Substitutions in a minibinder against GreA

The target was the bacterial transcription elongation factor GreA.

Target sequence: MASKETILTAEGLRKLKEELAQRKGEIREEIVERLKEARAQGDLSENSEYDQAKEDQGKNEGRILELEQMIKTATIIDDSASKAAGIVSLGSTVLLKDVETGDEETYTIVGTTEADPFENRISNESPVGAAILGCKVHDVVVTKTPVGELSYEIVEIK

Starting binder sequence: GKKSLYEKKSKKMKRKGLLDSIEEEALEEAAKEVSGKLEGLPEEEKFEIFVEIFRIKWRIKEAQ

This is the structural model for those sequences.
Amino acid sequence: MASKETILTAEGLRKLKEELAQRKGEIREEIVERLKEARAQGDLSENSEYDQAKEDQGKNEGRILELEQMIKTATIIDDSASKAAGIVSLGSTVLLKDVETGDEETYTIVGTTEADPFENRISNESPVGAAILGCKVHDVVVTKTPVGELSYEIVEIK
Amino acid sequence: GKKSLYEKKSKKMKRKGLLDSIEEEALEEAAKEVSGKLEGLPEEEKFEIFVEIFRIKWRIKEAQ
């Protein structure tokens, strides 16, 4: 069994450890306090505040286990040489420009286990992520979607 | 309006090629789960609830 899905830079690992510390500390303590306050209400017929706190507890504990697994099985890569050479690698933060619209957006390219498209962390298995890995700054990449081809320029590697 | 912020964002990300297949499935499942259940909430709150449901669906799929 190989846990190859957790490929991180040193910065990526640091961020996961920081999140883990927050969830085991302040976040867990806030949830416990919410549970205590909900029980102290004494209304047995209705306790939606307790139900929500229990749900948040489950989510937080589940994420803690996930983070511990990712950290335990992380393979650390060094992206300094590719960044200095202007080459997109895992862990790169890039400014992409939609060639047709001129719209620019910053994304960080990560492995699938770290992906969160709502935080602009895109998977290396997404069409865009896969297309730009290994490309140089100022390259224009084309990716296909159900609505046609999209062209992106790699404006900057941050 | 008719379309919430989370629906617009999800469609935009898919159209722009920003999602892998597991993420696309998780978004679809999250949308089905909340369908019709978030009316009356502020858009900001709808977005936060949807994102958390998406993340749960995604984690379950990633573990498989």
């Amino acid at each position: 069994m190989a846990s190859k899905e957790t490929i991180l830079t040193a910065e990526g690992l640091r961020k996961l450890k920081e999140e883990l510390a927050q969830r085991k500390g302040e976040i867990r303590e806030e949830i416990v306090e919410r549970l205590k306050e909900a029980r102290a209400q004494g209304d047995l017929s209705e306790n939606s505040e307790y139900d929500q706190a229990k749900e948040d507890q489950g989510k937080n504990e589940g994420r803690i286990l996930e983070l511990e697994q990712m950290i335990k099985t992380a393979t650390i890569i060094d992206d300094s040489a590719s960044k200095a050479a202007g080459i997109v690698s895992l862990g790169s933060t890039v400014l992409l420009k939609d060639v047709e619209t001129g719209d620019e957006e910053t994304y960080t390219i990560v492995g699938t286990t770290e992906a969160d498209p709502f935080e602009n962390r895109i998977s290396n298995e997404s069409p865009v992520g896969a297309a730009i890995l290994g490309c140089k700054v100022h390259d224009v990449v084309v990716t296909k979607t159900p609505v046609g081809e999209l062209s992106y320029e790699i404006v900057e590697i941050k | 309006g008719k379309k919430s912020l989370y629906e617009k964002k999800s469609k935009k990300m898919k159209r722009k090629g920003l999602l892998d297949s597991i993420e696309e499935e998780a978004l679809e499942e999250a949308a089905k789960e909340v369908s019709g259940k978030l009316e009356g909430l502020p858009e900001e709150e709808k977005f936060e609830i949807f994102v958390e449901i998406f993340r749960i669906k995604w984690r379950i799929k990633e573990a498989q």

Nothing was measured in a laboratory: all structures and outcomes here are computed predictions.

1. The first candidate carried D20S, in the loop after the binder's first helix. Asp20 had hydrogen-bonded to target Ser123 and rested against Glu125, a like charge. Predicted binding was essentially unchanged, so the starting design stayed. Ser20 touched only Glu125, and relief from charge repulsion may have offset the lost hydrogen bond.

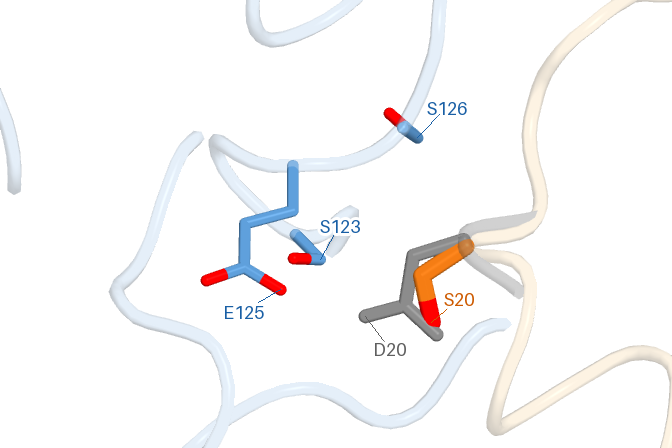
D20S near target Ser123, Glu125 and Ser126, with the old side chain gray, the new one orange and target residues blue. Here and below, any dashes link polar atoms that lie close in one sampled model; only those that persist from model to model count as bonds in the text.

2. S10L/F50V altered helices 1 and 3. Ser10 had grazed target Phe118, while Phe50 had packed against it. Predicted binding was sharply reduced, and no reliable bound arrangement emerged. Valine may have been too small to replace the aromatic ring, although crowding by leucine could also have contributed.

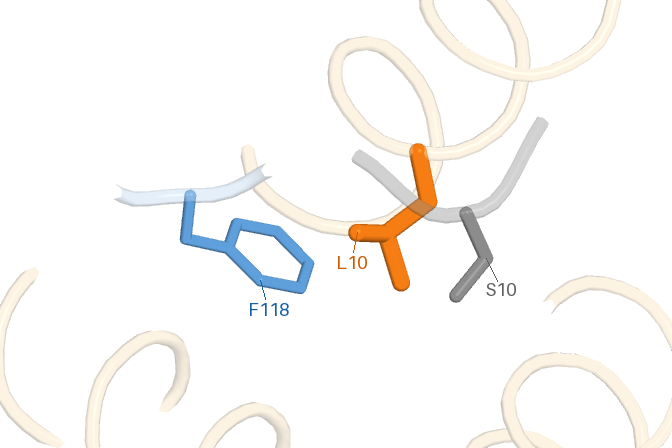
S10L beside target Phe118.

3. In E23R/E62F, the residues replaced were Glu23 in helix 2, which had lain against target Pro117, and Glu62 in helix 3, which had met Thr113. The candidate showed greatly reduced predicted binding and could not be placed with confidence. Either the charge reversal or a bulky ring beside a polar threonine could have been responsible.

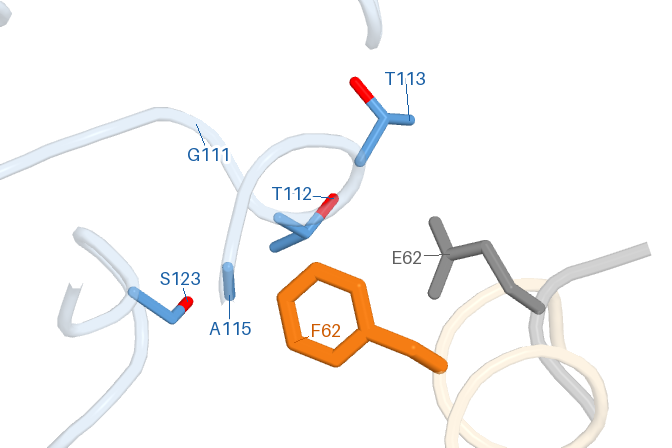
E62F near target Thr112, Thr113 and Ala115.

4. V51W/I56Y put aromatic rings into helix 3. Val51 had touched target Phe118, whereas Ile56 had no consistent partner on the target. Predicted binding fell steeply, leaving the new contacts uncertain. Tryptophan may have overfilled the space around Phe118, but its effect was not separated from the tyrosine's.

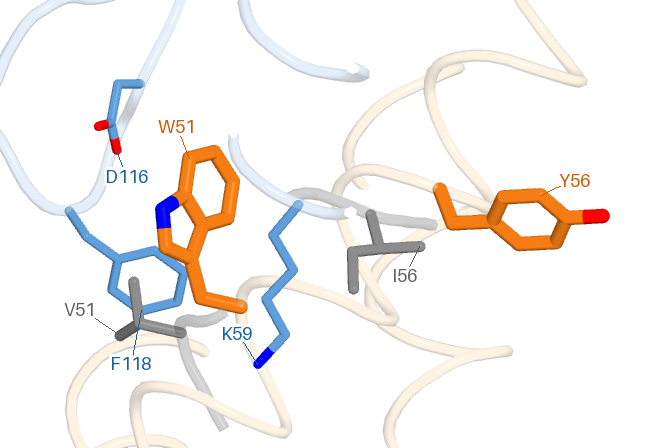
V51W/I56Y with target Lys59, Asp116 and Phe118.

5. M13A/L27V shortened Met13 in helix 1, which had covered target Pro117 and Phe118, and Leu27 in helix 2, which had also reached Phe118. The result was a large reduction in predicted binding, with no trustworthy model of the complex. Together, the smaller side chains probably left these nonpolar target residues poorly buried.

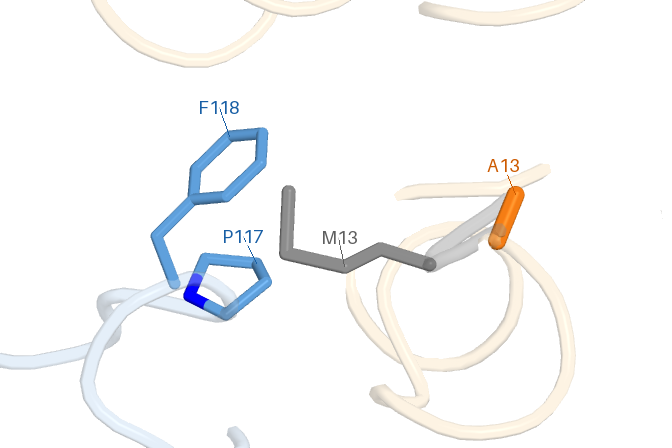
M13A next to target Pro117 and Phe118.

6. L19N changed a binder loop residue that had rested on target Pro117. This substitution alone greatly reduced predicted binding, and the binder's position became uncertain. Asparagine is close to leucine in size but polar, which suggested that the proline ring needed a hydrophobic partner.

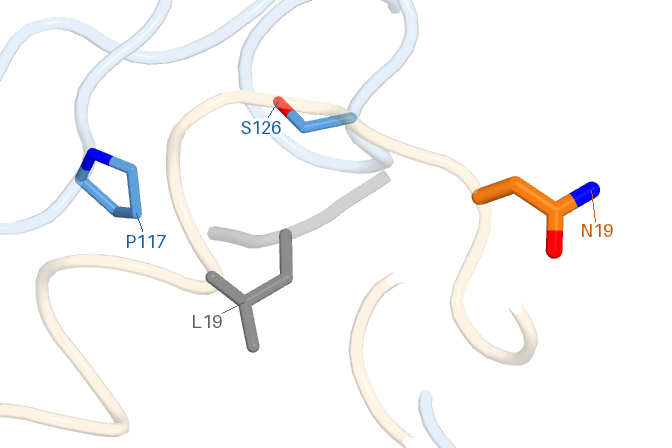
L19N near target Pro117 and Ser126.

7. L19A replaced the same leucine, and its contact with target Pro117, with a methyl side chain. Predicted binding again dropped heavily, without a dependable bound structure. Taken with the asparagine result, this implied that position 19 needed both nonpolar character and enough reach.

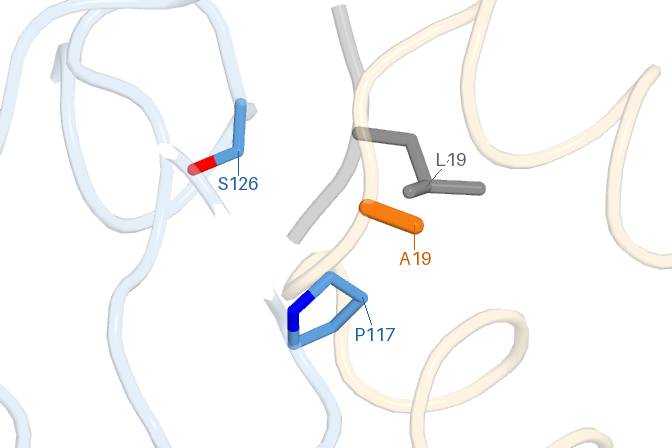
L19A near target Pro117 and Ser126.

8. F50Y/R59W modified helix 3. Phe50 had packed against target Phe118, and Arg59 had formed a salt bridge with Glu66 while lying near the positive Arg63. Predicted binding was reduced. Tyr50 only brushed Phe118, Trp59 leaned on Glu66 without pairing charges, and binder Glu62 left Thr113. Looser packing, the missing salt bridge or both could explain the decline.

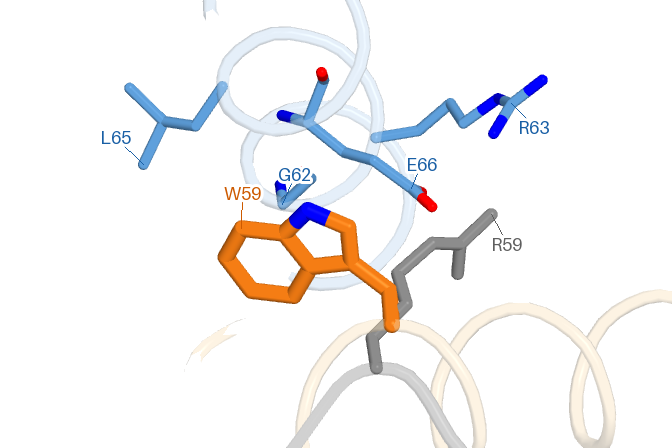
R59W beside target Arg63, Leu65 and Glu66.

9. F54I exchanged a helix 3 ring that had spanned target Pro117 and Phe118 for a branched side chain. A large loss of predicted binding followed, and no convincing complex was obtained. Hydrophobicity alone was evidently insufficient; a flat aromatic face probably fitted the proline and phenylalanine rings better.

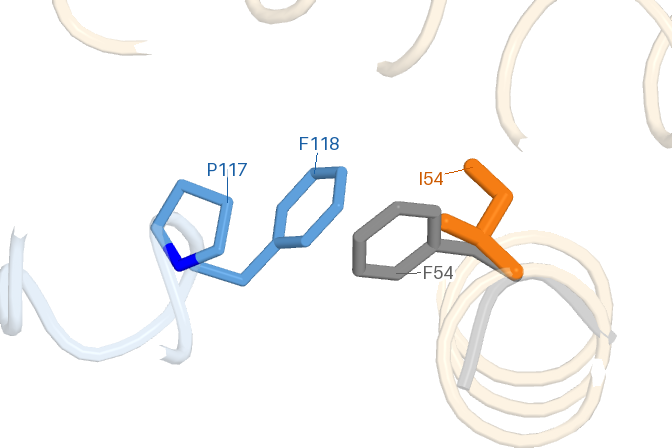
F54I with target Pro117 and Phe118.

10. K16L/D20S paired the earlier serine substitution with one at the end of helix 1. Lys16 had hydrogen-bonded to target Tyr152 through its backbone, and Asp20 had contacted Ser123 and Glu125. Predicted binding improved, making this the best design so far. Leu16 kept the backbone bond, Ser20 touched only Glu125, and binder Arg59 lost its salt bridge to Glu66. Since D20S alone had been neutral, leucine was the likely source of the gain, though the contacts did not show why.

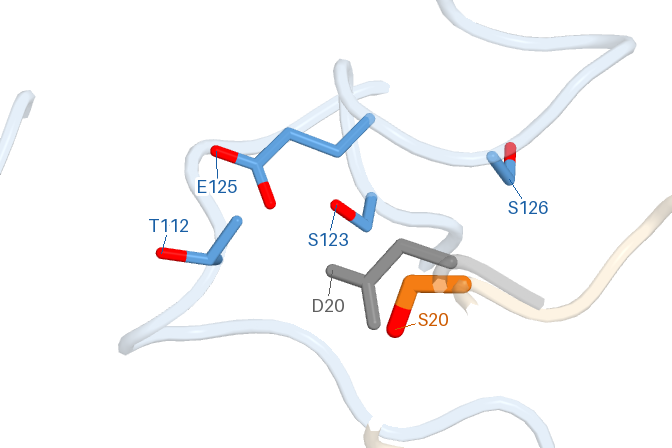
D20S near target Thr112, Ser123 and Glu125.

11. Built on that design, L16M/R55A replaced Leu16, with its backbone bond to target Tyr152, and Arg55 in helix 3, which had formed salt bridges with Asp116 and Glu119. Predicted binding was strongly reduced. Met16 retained the bond and added packing on Tyr152, but Ala55 made no lasting contact. The binder shifted, bringing its Ile56 against target Lys59 and its Glu62 near the like-charged target Glu66. Losing the salt bridges was the more plausible cause, although neither substitution was tested alone.

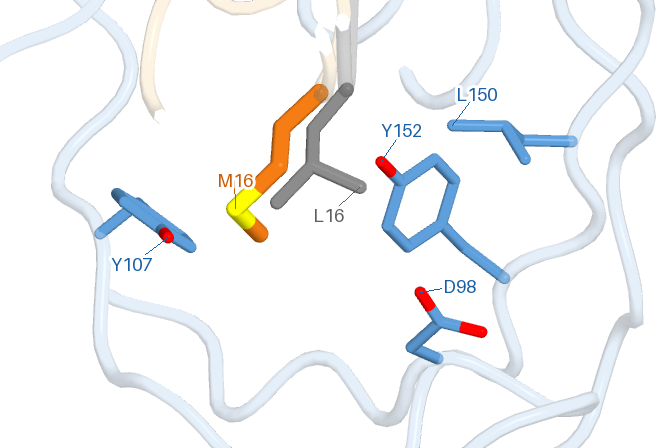
L16M near target Tyr107, Leu150 and Tyr152.

12. The next candidate was S20F/W58Y. In the best design so far, Ser20 had touched target Glu125, and Trp58 in helix 3 had rested on Thr112 and Thr113. Predicted binding improved, and both substitutions were carried forward. Phe20 reached Thr112 as well as Glu125, Tyr58 hydrogen-bonded to the Thr112 backbone, and binder Glu62 gained a hydrogen bond to Thr112. The extra packing or the new polar bonds could have helped.

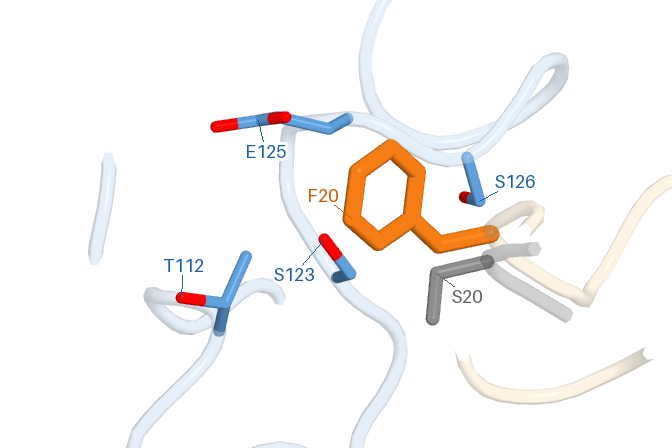
S20F near target Thr112, Ser123 and Glu125.

13. R15L/E62Q removed charges from helices 1 and 3. Arg15 had lain along target Val147; Glu62 had touched Lys4 and hydrogen-bonded to Thr112 and Thr113. Predicted binding was much reduced, and the model no longer settled on a clear placement. Glutamine may have accepted the threonines' hydrogen bonds less well than a carboxylate, but the loss of arginine could equally have mattered.

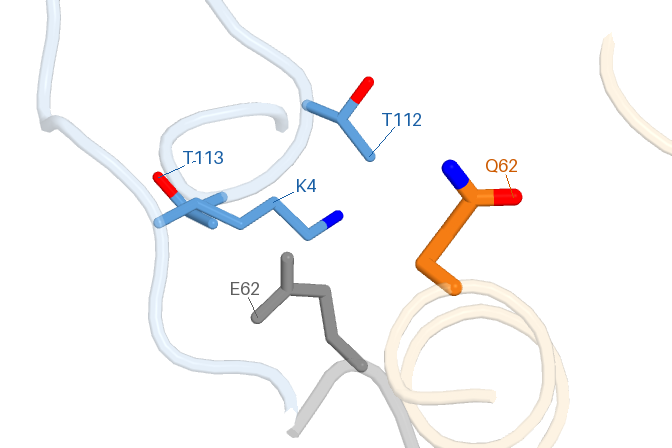
E62Q with target Lys4, Thr112 and Thr113.

14. L18I/F47W made conservative exchanges at binder loop residue Leu18, which had nestled among target Tyr107, Ile122 and Val128, and at Phe47 in helix 3, which had bordered Phe118. Predicted binding nevertheless fell drastically, and the complex was too uncertain to interpret. Isoleucine's earlier branch point or tryptophan's larger ring may have spoiled a close fit.

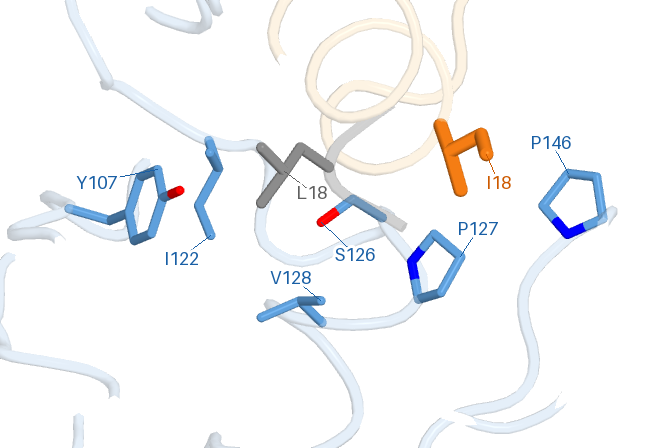
L18I among target Tyr107, Ile122 and Val128.

15. F20S restored serine where Phe20 had packed on target Thr112 and Glu125. With predicted binding improved, this became the best design so far. Ser20 touched only Glu125, and binder Tyr58 gained contact with Ala115, perhaps because it had more room. The candidate differed from candidate 10 only by W58Y, so the earlier gain could now be assigned to tyrosine, with Phe20 having been a hindrance in its company.

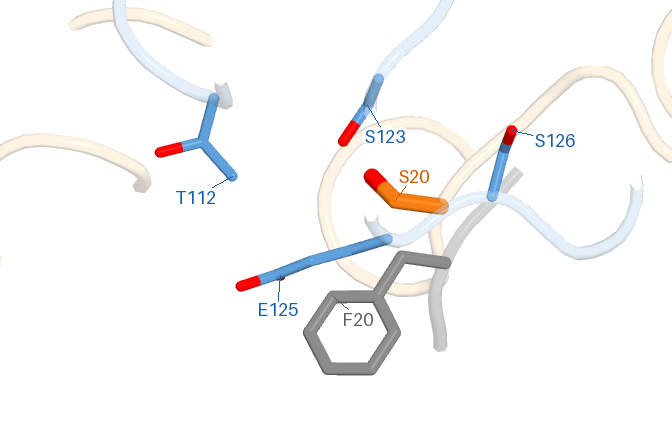
F20S near target Thr112, Ser123 and Glu125.

16. L16E/V51I replaced Leu16, whose backbone had bonded to target Tyr152, and Val51, which had packed on Phe118. Predicted binding was greatly reduced. Both contacts persisted, so they did not explain the loss. A charge near target Leu150 and Tyr152 may have been costly, or the extra bulk at position 51 may have strained the fit.

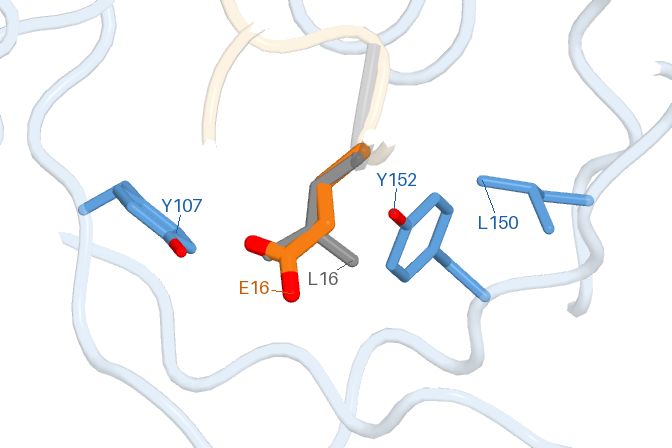
L16E near target Tyr107, Leu150 and Tyr152.

Candidate 15 was the best overall. It carried K16L/D20S/W58Y, had a confidently modelled interface, and showed greatly improved predicted binding over the starting design.

Final binder sequence: GKKSLYEKKSKKMKRLGLLSSIEEEALEEAAKEVSGKLEGLPEEEKFEIFVEIFRIKYRIKEAQ

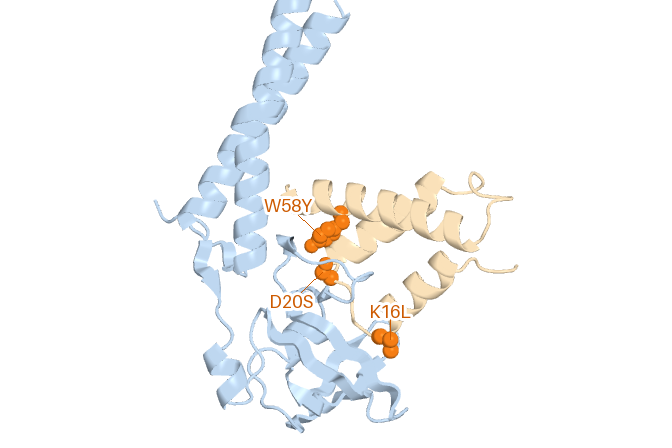
The final complex, with the target pale blue, the binder pale orange and the side chains at K16L/D20S/W58Y as orange spheres.

The predictions favored a close-fitting hydrophobic surface around target Pro117 and Phe118, supplied by binder Met13, Leu19, Leu27, Phe47, Phe50, Val51 and Phe54. The clearest evidence was for a full-sized nonpolar side chain at 19 and an aromatic ring at 54, both tested by single substitutions. Nearby, binder Leu18 sat among target Tyr107, Ile122 and Val128, held alongside backbone hydrogen bonds from binder residues 15, 16 and 17 to Thr145, Tyr152 and Val128, respectively.

Around that core, the predictions favored leucine at binder position 16, a small serine at 20, and tyrosine at 58 to bond with the target's Thr112 backbone. They also supported keeping binder Arg55 opposite target Asp116 and Glu119, and binder Glu62 beside Thr112, although these were changed only in pairs. The changes to avoid, by these predictions, were shrinking, enlarging or adding polarity to the hydrophobic contact residues, and removing the charges at 55 and 62.